How can an antibody grip a surface that offers so few side chains to hold? This site on a DUF4031 domain-containing protein from Burkholderiaceae is largely helical and rich in alanine, with charged residues scattered among the small methyl groups. A binder has to fit that low relief while accommodating the charges.

Target sequence: MTVYVDDMYRYQVGRLGRMKMSHLIADTTDELLAMVRAIGVNPKWIQHAGTGDEHFDIALSKRAAAIAAGAVPVTYRQCGAMNKRRKVTGSLGSPNDAIEWLENFVAGRRKSRAPASITPVSPNNSS

Starting antibody Fv, heavy and light variable domains: VH: QVQLVQSGAEVKKPGASVKVSCKAFGYTDFLYLIHWVRQAPGQGLEWVGWILMDPGETNYAQKFQGRVTMTRDTSISTAYMELSRLRSDDTAVYYCARLEPRRFNFGIWGQGTMVTVSS VL: DIQMTQSPSSVSASVGDRVTIACRASESVVSYLNWYQQRPGKAPQLLIYAASNLHSGVPSRFSGSGSGTDFTLTINSLQPEDFATYYCQQYWNLPYTFGGGTKLEIK

Predicted complex (target, then binder):
């Protein structure tokens, strides 16, 4: 069970005025909330609670505290892929294979938009 | 393997300040939190705040905001807690403790520093 | 702040006895609760983290249970070194707060 923090602060999308922001995500909501409380972030700022997009946006100084408290650094692209995987499968999974997983998922969806569909045949029902 | 060693006992008058040190041994980097917890004689434990050794971010309990300052010197692996405008109810043993990553517990404590505030 | 209430405040027991110490939180802390032992003149030492997990090197006669608001520390077959004060501590929300302590004395 792990908490992750990305490097969004490196990019323009991570700017909030003068603040440089990053995403904080976790395998479970309880782990996410325990982390933000431990580093002095108000838990009311949770985004998309209870969904596959659940996260906090945290400032650079809080990012450093999160890593000290055990959060695992990931890239912005890994975080996005992990969030998509959670939305589809229910689990963030490992950051190490998240981008590859997303590429395979996108390729599969292009195939599933084709006319042929996969319909399981139940032997008990088909007689 | 990680060890925390604190400075010696202090006797202070009301209105003075005290600065307690906490030297860390056996760590491999500065990405760790040092928490400070105090214990008045015959009483329970009270959380004061934490400092992140690098880059020095702090978080103080509201009760101590404005009177406590936590600093560090990474060149000697030492955290400091300074409490100003001392009063008699600040008499306590002051502990530093290291937060265990992911588990959020204090598995490693310093030996404590007795601070006595008397007129 | 989350208030932590321990009971009893003290207990007198003999070597070999079984002792149970209760800790109640003023609101749910899920399982984010630690137990510490403190011998006179010494710093607290971690016994149990996350309500029920023994810290490395802690004897198996110690056990923790509970979740939400109600938690229990149990010591089976007391040993002479177990006579100390025991504290629960929540880490769900800052400030971290401790119970008032339970002093375990030899009968």
């Amino acid at each position: 069970m792990t908490v992750y923090v990305d490097d969004m602060y490196r990019y323009q999308v991570g700017r909030l005025g003068r603040m440089k922001m990053s995403h904080l995500i976790a395998d479970t909501t309880d782990e996410l909330l325990a982390m933000v409380r431990a580093i002095g972030v108000n838990p009311k700022w949770i985004q998309h609670a209870g969904t596959g997009d659940e996260h906090f946006d945290i400032a650079l100084s809080k990012r450093a505290a999160a890593i000290a408290a055990g959060a695992v650094p990931v890239t912005y692209r890994q975080c996005g892929a992990m969030n998509k995987r959670r939305k589809v499968t229910g689990s963030l999974g490992s950051p190490n294979d998240a981008i590859e997983w997303l590429e395979n998922f996108v390729a599969g969806r292009r195939k599933s938009r084709a006319p042929a569909s996969i319909t399981p045949v139940s032997p008990n029902n088909s007689s | 393997q990680v060890q925390l060693v604190q400075s010696g006992a202090e006797v202070k008058k009301p209105g003075a300040s005290v600065k307690v040190s906490c030297k860390a041994f056996g760590y491999t980097d500065f990405l760790y939190l040092i928490h400070w917890v105090r214990q008045a004689p015959g009483q329970g434990l009270e959380w004061v705040g934490w400092i992140l050794m690098d880059p020095g971010e702090t978080n103080y309990a509201q009760k101590f905001q404005g009177r406590v300052t936590m600093t560090r010197d990474t060149s000697i692996s030492t955290a400091y807690m300074e409490l100003s405008r001392l009063r008699s109810d600040d008499t306590a043993v002051y502990y530093c403790a290291r937060l265990e990553p992911r588990r959020f517990n204090f598995g490693i404590w310093g030996q404590g520093t007795m601070v006595t505030v008397s007129s | 702040d989350i208030q932590m209430t321990q009971s009893p405040s003290s207990v007198s027991a003999s070597v070999g006895d079984r002792v149970t110490i209760a800790c109640r939180a003023s609101e749910s802390v899920v399982s984010y609760l630690n137990w510490y032992q403190q011998r006179p003149g010494k710093a607290p030492q971690l016994l149990i983290y996350a309500a029920s997990n023994l810290h490395s090197g802690v004897p198996s006669r110690f056990s923790g249970s509970g979740s939400g608001t109600d938690f229990t520390l149990t010591i089976n077959s007391l040993q002479p070194e177990d006579f100390a004060t025991y504290y629960c501590q929540q880490y769900w929300n800052l400030p971290y707060t401790f119970g008032g302590g339970t002093k375990l004395e030899i009968k």

Every structure here is predicted, and every binding outcome is computed from those models rather than measured. Numbering runs sequentially along each chain and follows no antibody scheme. Binder residues are marked heavy or light, and each variant is made from the incumbent, the best design so far.

What does serine in place of light Asn93 do to affinity? It leaves predicted affinity about the same, and the starting design remains the incumbent. In CDR-L3, the asparagine rests against target Arg37, which the shorter serine only grazes. That contact seems to contribute little.

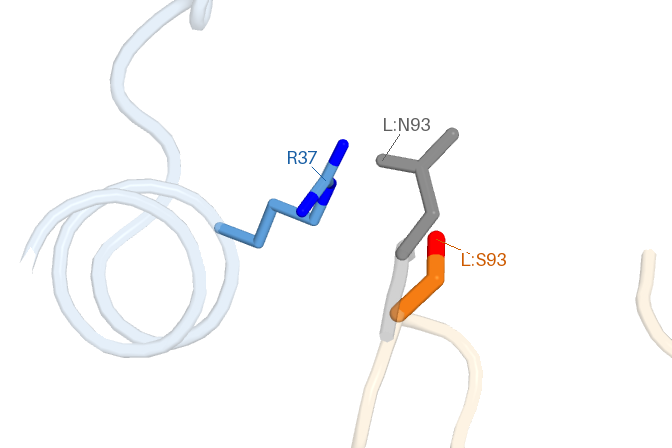
Serine in place of light Asn93 near target Arg37, with the old side chain gray, the new one orange and the target blue. Each close-up shows one of several predicted models, with close polar atoms joined by dashes; a bond that most other predictions lack is treated as absent in the text.

Should a variant with methionine in place of heavy Leu31 and serine in place of light Leu94 be a priority to make? No, predicted binding falls, and both leucines stay. Heavy Leu31, in CDR-H1, lies against target Ile67 and Ala68, while light Leu94, in CDR-L3, covers target Arg37 and Ala38. The variant cannot be placed reliably on the target, so its contacts are unknown. Lost nonpolar packing is a plausible cause, but neither change can be singled out.

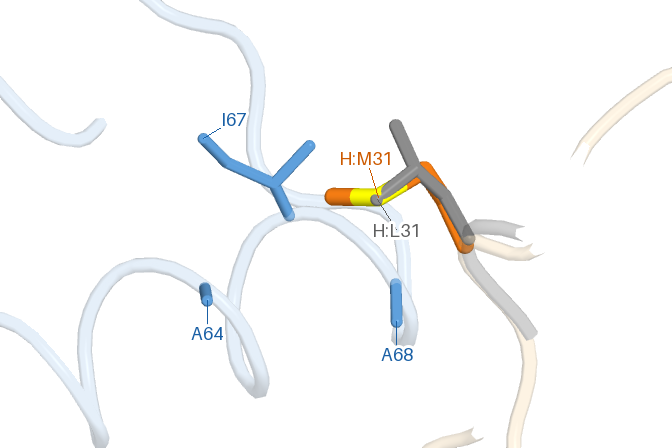
Methionine in place of heavy Leu31, laid onto the incumbent's pose beside target Ala64, Ile67 and Ala68.

Does leucine in place of heavy Phe104, together with phenylalanine in place of light Tyr32, sacrifice binding strength? No, predicted strength improves, and this variant becomes the incumbent. In CDR-H3, the leucine keeps the old ring's contacts with target Ala38 and Ala69 and trades target Met35 for Met1. In CDR-L1, losing the hydroxyl removes a hydrogen bond to the backbone of target Asp30, but the ring still meets Asp30 and Ala34 and adds Glu31.

Elsewhere, heavy Leu33 settles against target Ala68 and Ala69. Heavy Arg102 gives up its backbone hydrogen bond with target Ala69 and its contact with Gly70, reaching Val72 instead. Better nonpolar fit may outweigh the lost hydrogen bonds, though the credit belongs to the pair of changes.

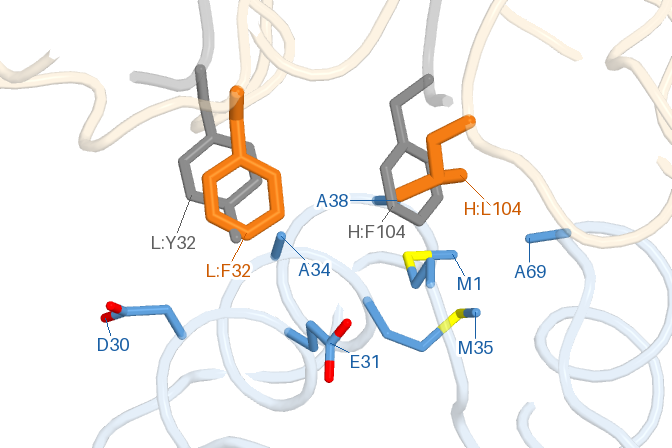
Leucine in place of heavy Phe104 and phenylalanine in place of light Tyr32, with target Met1, Asp30, Glu31, Ala34, Met35, Ala38 and Ala69.

Can valine in place of heavy Leu99 be regarded as beneficial? No, it is predicted to be detrimental and is set aside. This CDR-H3 leucine reaches target Ala69, whereas valine, a carbon shorter, merely brushes target Ala68. Heavy Leu104 also loses contact with target Ala38. Since alanine projects so little, the binder probably has to supply the reach.

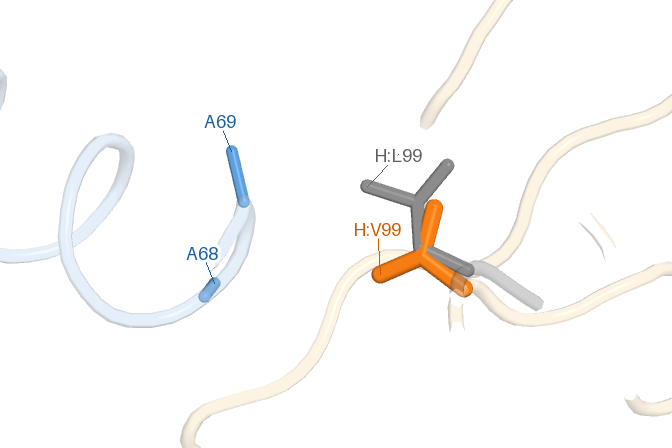
Valine in place of heavy Leu99, beside target Ala68 and Ala69.

Would proline in place of that same heavy Leu99 be preferred over the incumbent? No, the incumbent is expected to bind better. Proline makes no lasting contact with the target, and heavy Leu31 loses a contact with target Ala64. Its ring may constrain the loop, but the simplest reading for both valine and proline is that neither replaces leucine's contact with target Ala69.

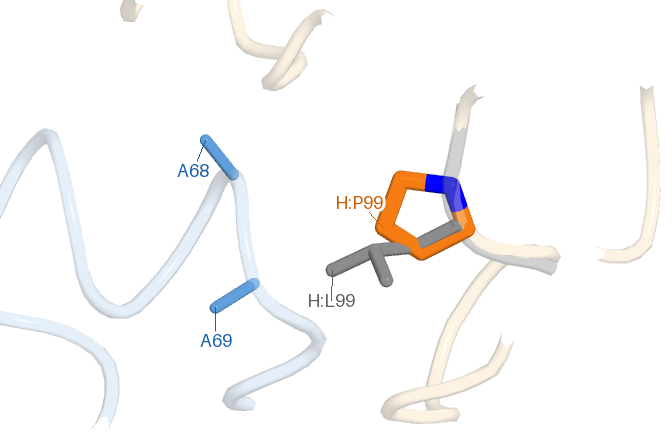
Proline in place of heavy Leu99, beside target Ala68 and Ala69.

What happens to affinity with phenylalanine in place of light Tyr91 and arginine in place of light Trp92? Predicted affinity drops, so neither CDR-L3 change is kept. Either ring at light position 91 only skims target Ala34. The tryptophan, however, spreads across target Asp30, Leu33, Ala34 and Arg37, while its replacement brings a positive charge close to that arginine. Heavy Leu104 also slips off target Ala38. Lost coverage and charge repulsion are likely causes, although the changes are not tested separately.

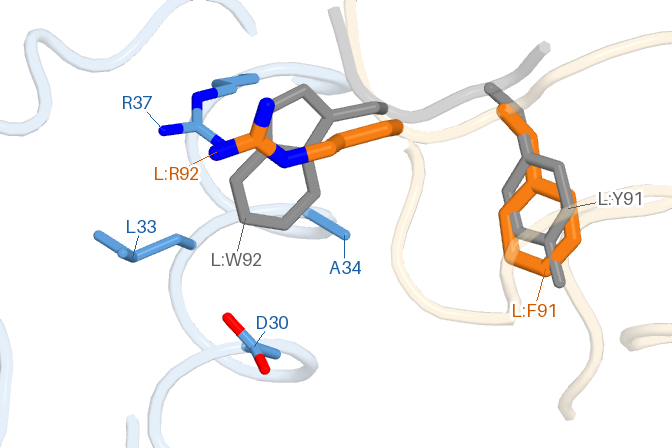
Arginine in place of light Trp92 and phenylalanine in place of light Tyr91, with target Asp30, Leu33, Ala34 and Arg37.

Does aspartate in place of light Asn93 deserve priority? Not particularly: computed binding is about the same, and asparagine stays. Aspartate keeps the contact with target Arg37 and adds a salt bridge to it. An ion pair can cost as much in shed water as it returns in attraction, which may apply here. Together with the serine variant, this suggests a tolerant position.

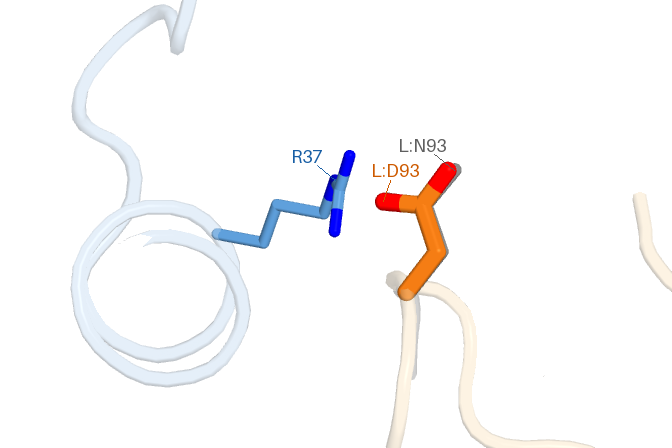
Aspartate in place of light Asn93, beside target Arg37.

Is binding strength given up with tryptophan in place of light Tyr96? No, predicted strength improves greatly, making this the new incumbent. The CDR-L3 tyrosine hardly reaches target Ala38, but the larger indole sits against it. Tryptophan probably fills space over the alanine and shields nonpolar surface from water. As the only change, it earns the credit.

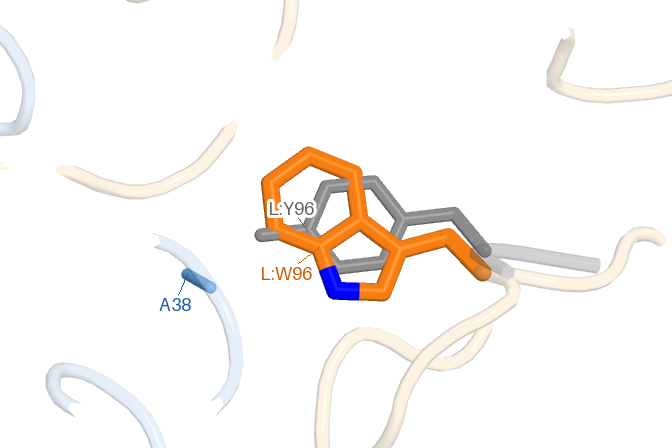
Tryptophan in place of light Tyr96, beside target Ala38.

Does leucine in place of heavy Phe30 help engage the target? No, it is inconsequential for predicted binding, and the incumbent stands. Neither side chain at this CDR-H1 position keeps in touch with the target. Belonging to a binding loop does not by itself put a residue in the interface.

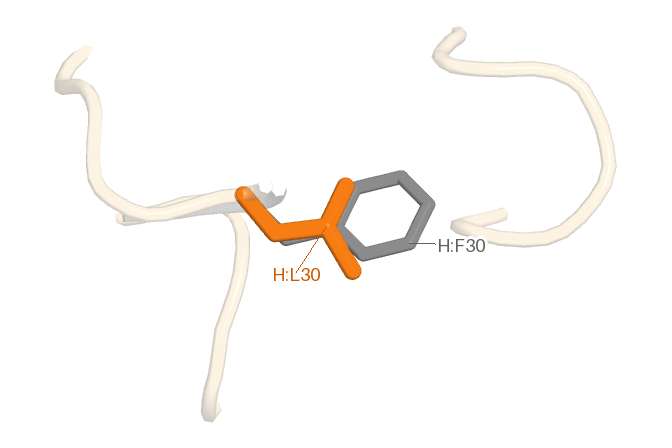
Leucine in place of heavy Phe30, with no target residue close enough to be drawn.

Would a variant with glutamate in place of heavy Arg102 be the preferred binder? No, the incumbent is predicted to bind far better. The CDR-H3 arginine leans on target Val72, while glutamate makes only glancing contact with target Met1, Gly70 and Val72. Shorter reach or reversed charge could matter, but no salt bridge is lost, and the contacts alone do not explain so large a fall.

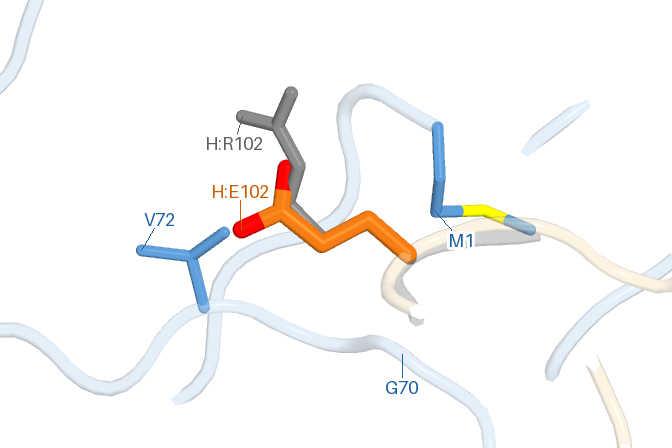
Glutamate in place of heavy Arg102, with target Met1, Gly70 and Val72.

How does affinity respond to aspartate in place of heavy Leu33 and proline in place of light Trp92? Predicted affinity falls sharply, and both changes are dropped. In the incumbent, the CDR-H1 leucine covers target Ala68 and Ala69, and the tryptophan adds a backbone hydrogen bond with target Arg37 to its broad packing. The variant has no dependable modelled pose. A charge facing methyl groups and the loss of a large ring could each do harm.

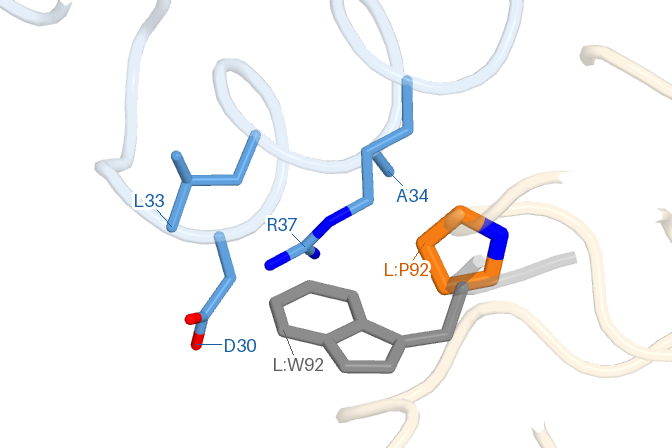
Proline in place of light Trp92, laid onto the incumbent's pose with target Asp30, Leu33, Ala34 and Arg37.

Should lysine in place of heavy Leu104, with tryptophan in place of light Phe32, move up the queue? No, expected binding is far weaker, and the incumbent holds. The leucine lies among target Ala34, Ala38 and Ala69, and the phenylalanine against target Asp30, Glu31 and Ala34. How the variant would sit is uncertain. Lysine may bury a charge and tryptophan may crowd the helix, but their effects cannot be separated.

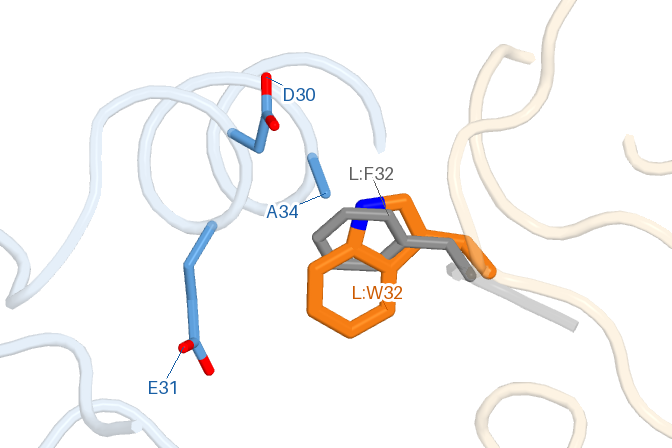
Tryptophan in place of light Phe32, with target Asp30, Glu31 and Ala34.

Does phenylalanine in place of heavy Leu33 cost any binding strength? No, modelled binding strengthens, and the variant takes over as incumbent. The ring keeps target Ala68 and Ala69 covered and extends to Ala65. Heavy Leu31 gains contact with target Ala68, and heavy Arg102 recovers its backbone hydrogen bond with target Ala69. In exchange, heavy Leu52, Leu99 and Leu104 lose their respective contacts with target Ala64, Ala69 and Ala38. A broad face over the clustered alanines appears to be worth that rearrangement.

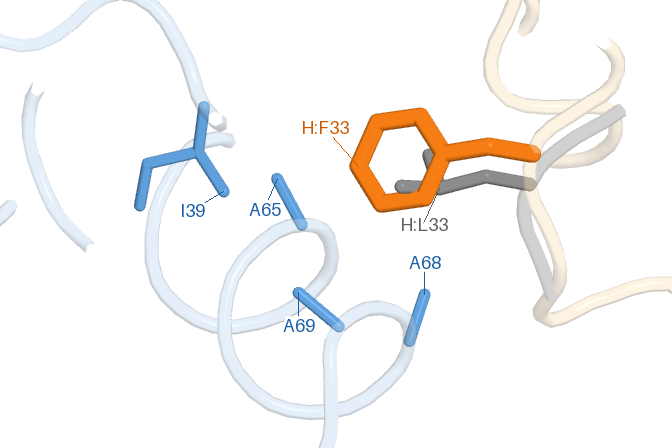
Phenylalanine in place of heavy Leu33, with target Ile39, Ala65, Ala68 and Ala69.

Is glutamate in place of heavy Arg102 beneficial when paired with histidine in place of light Phe32? No, the pair is predicted to be strongly detrimental and is not kept. In the incumbent, the arginine bonds backbone to backbone with target Ala69 and touches Gly70, while the phenylalanine meets target Met1, Asp30, Glu31 and Ala34. No trustworthy arrangement emerges for the variant. Glutamate alone is very costly in the earlier variant, so this result says little about histidine.

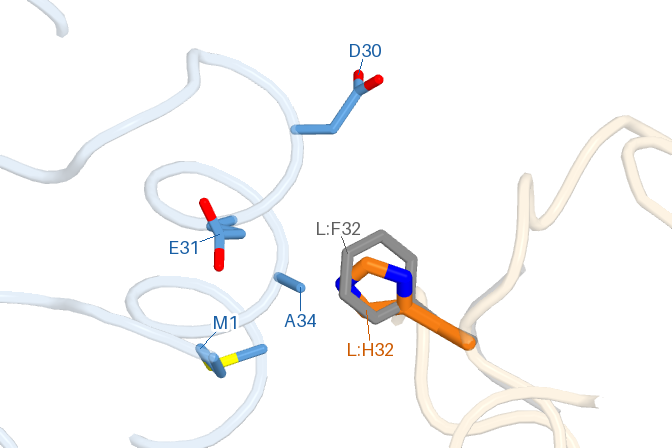
Histidine in place of light Phe32, laid onto the incumbent's pose with target Met1, Asp30, Glu31 and Ala34.

The best design overall carries phenylalanine in place of heavy Leu33, leucine in place of heavy Phe104, phenylalanine in place of light Tyr32 and tryptophan in place of light Tyr96. It is predicted to bind far better than the start, with a confidently modelled interface.

Final sequence: VH: QVQLVQSGAEVKKPGASVKVSCKAFGYTDFLYFIHWVRQAPGQGLEWVGWILMDPGETNYAQKFQGRVTMTRDTSISTAYMELSRLRSDDTAVYYCARLEPRRLNFGIWGQGTMVTVSS VL: DIQMTQSPSSVSASVGDRVTIACRASESVVSFLNWYQQRPGKAPQLLIYAASNLHSGVPSRFSGSGSGTDFTLTINSLQPEDFATYYCQQYWNLPWTFGGGTKLEIK

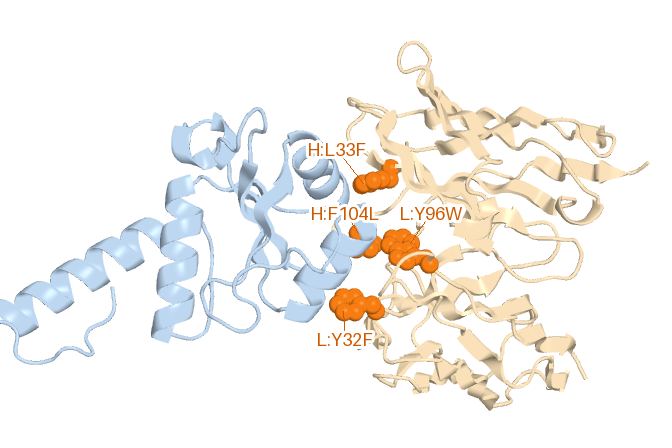
The final complex, with the target pale blue, the binder pale orange and the side chains that differ from the start as orange spheres.

Against this target, the predictions favor nonpolar side chains that reach and cover the alanines. The clearest cases are light Trp96 over target Ala38 and heavy Phe33 over target Ala65, Ala68 and Ala69. Heavy Leu104 and light Phe32 are favored as a pair, so fit seems to matter more than bulk alone. The predictions also favor keeping heavy Arg102 and Leu99 and, on the weaker evidence of paired changes, light Trp92, light Leu94 and heavy Leu31. Heavy Trp50 hydrogen bonds to the backbone of target Ala38, and heavy Glu57 forms a salt bridge with target Lys62, though no variant tests either.

Light position 93 and heavy position 30 tolerate the changes tried, and an extra salt bridge to target Arg37 brings no predicted gain. The models argue against shortening heavy Leu99 or putting glutamate at heavy position 102 and, less directly, against placing charges over the alanines or a positive side chain beside target Arg37.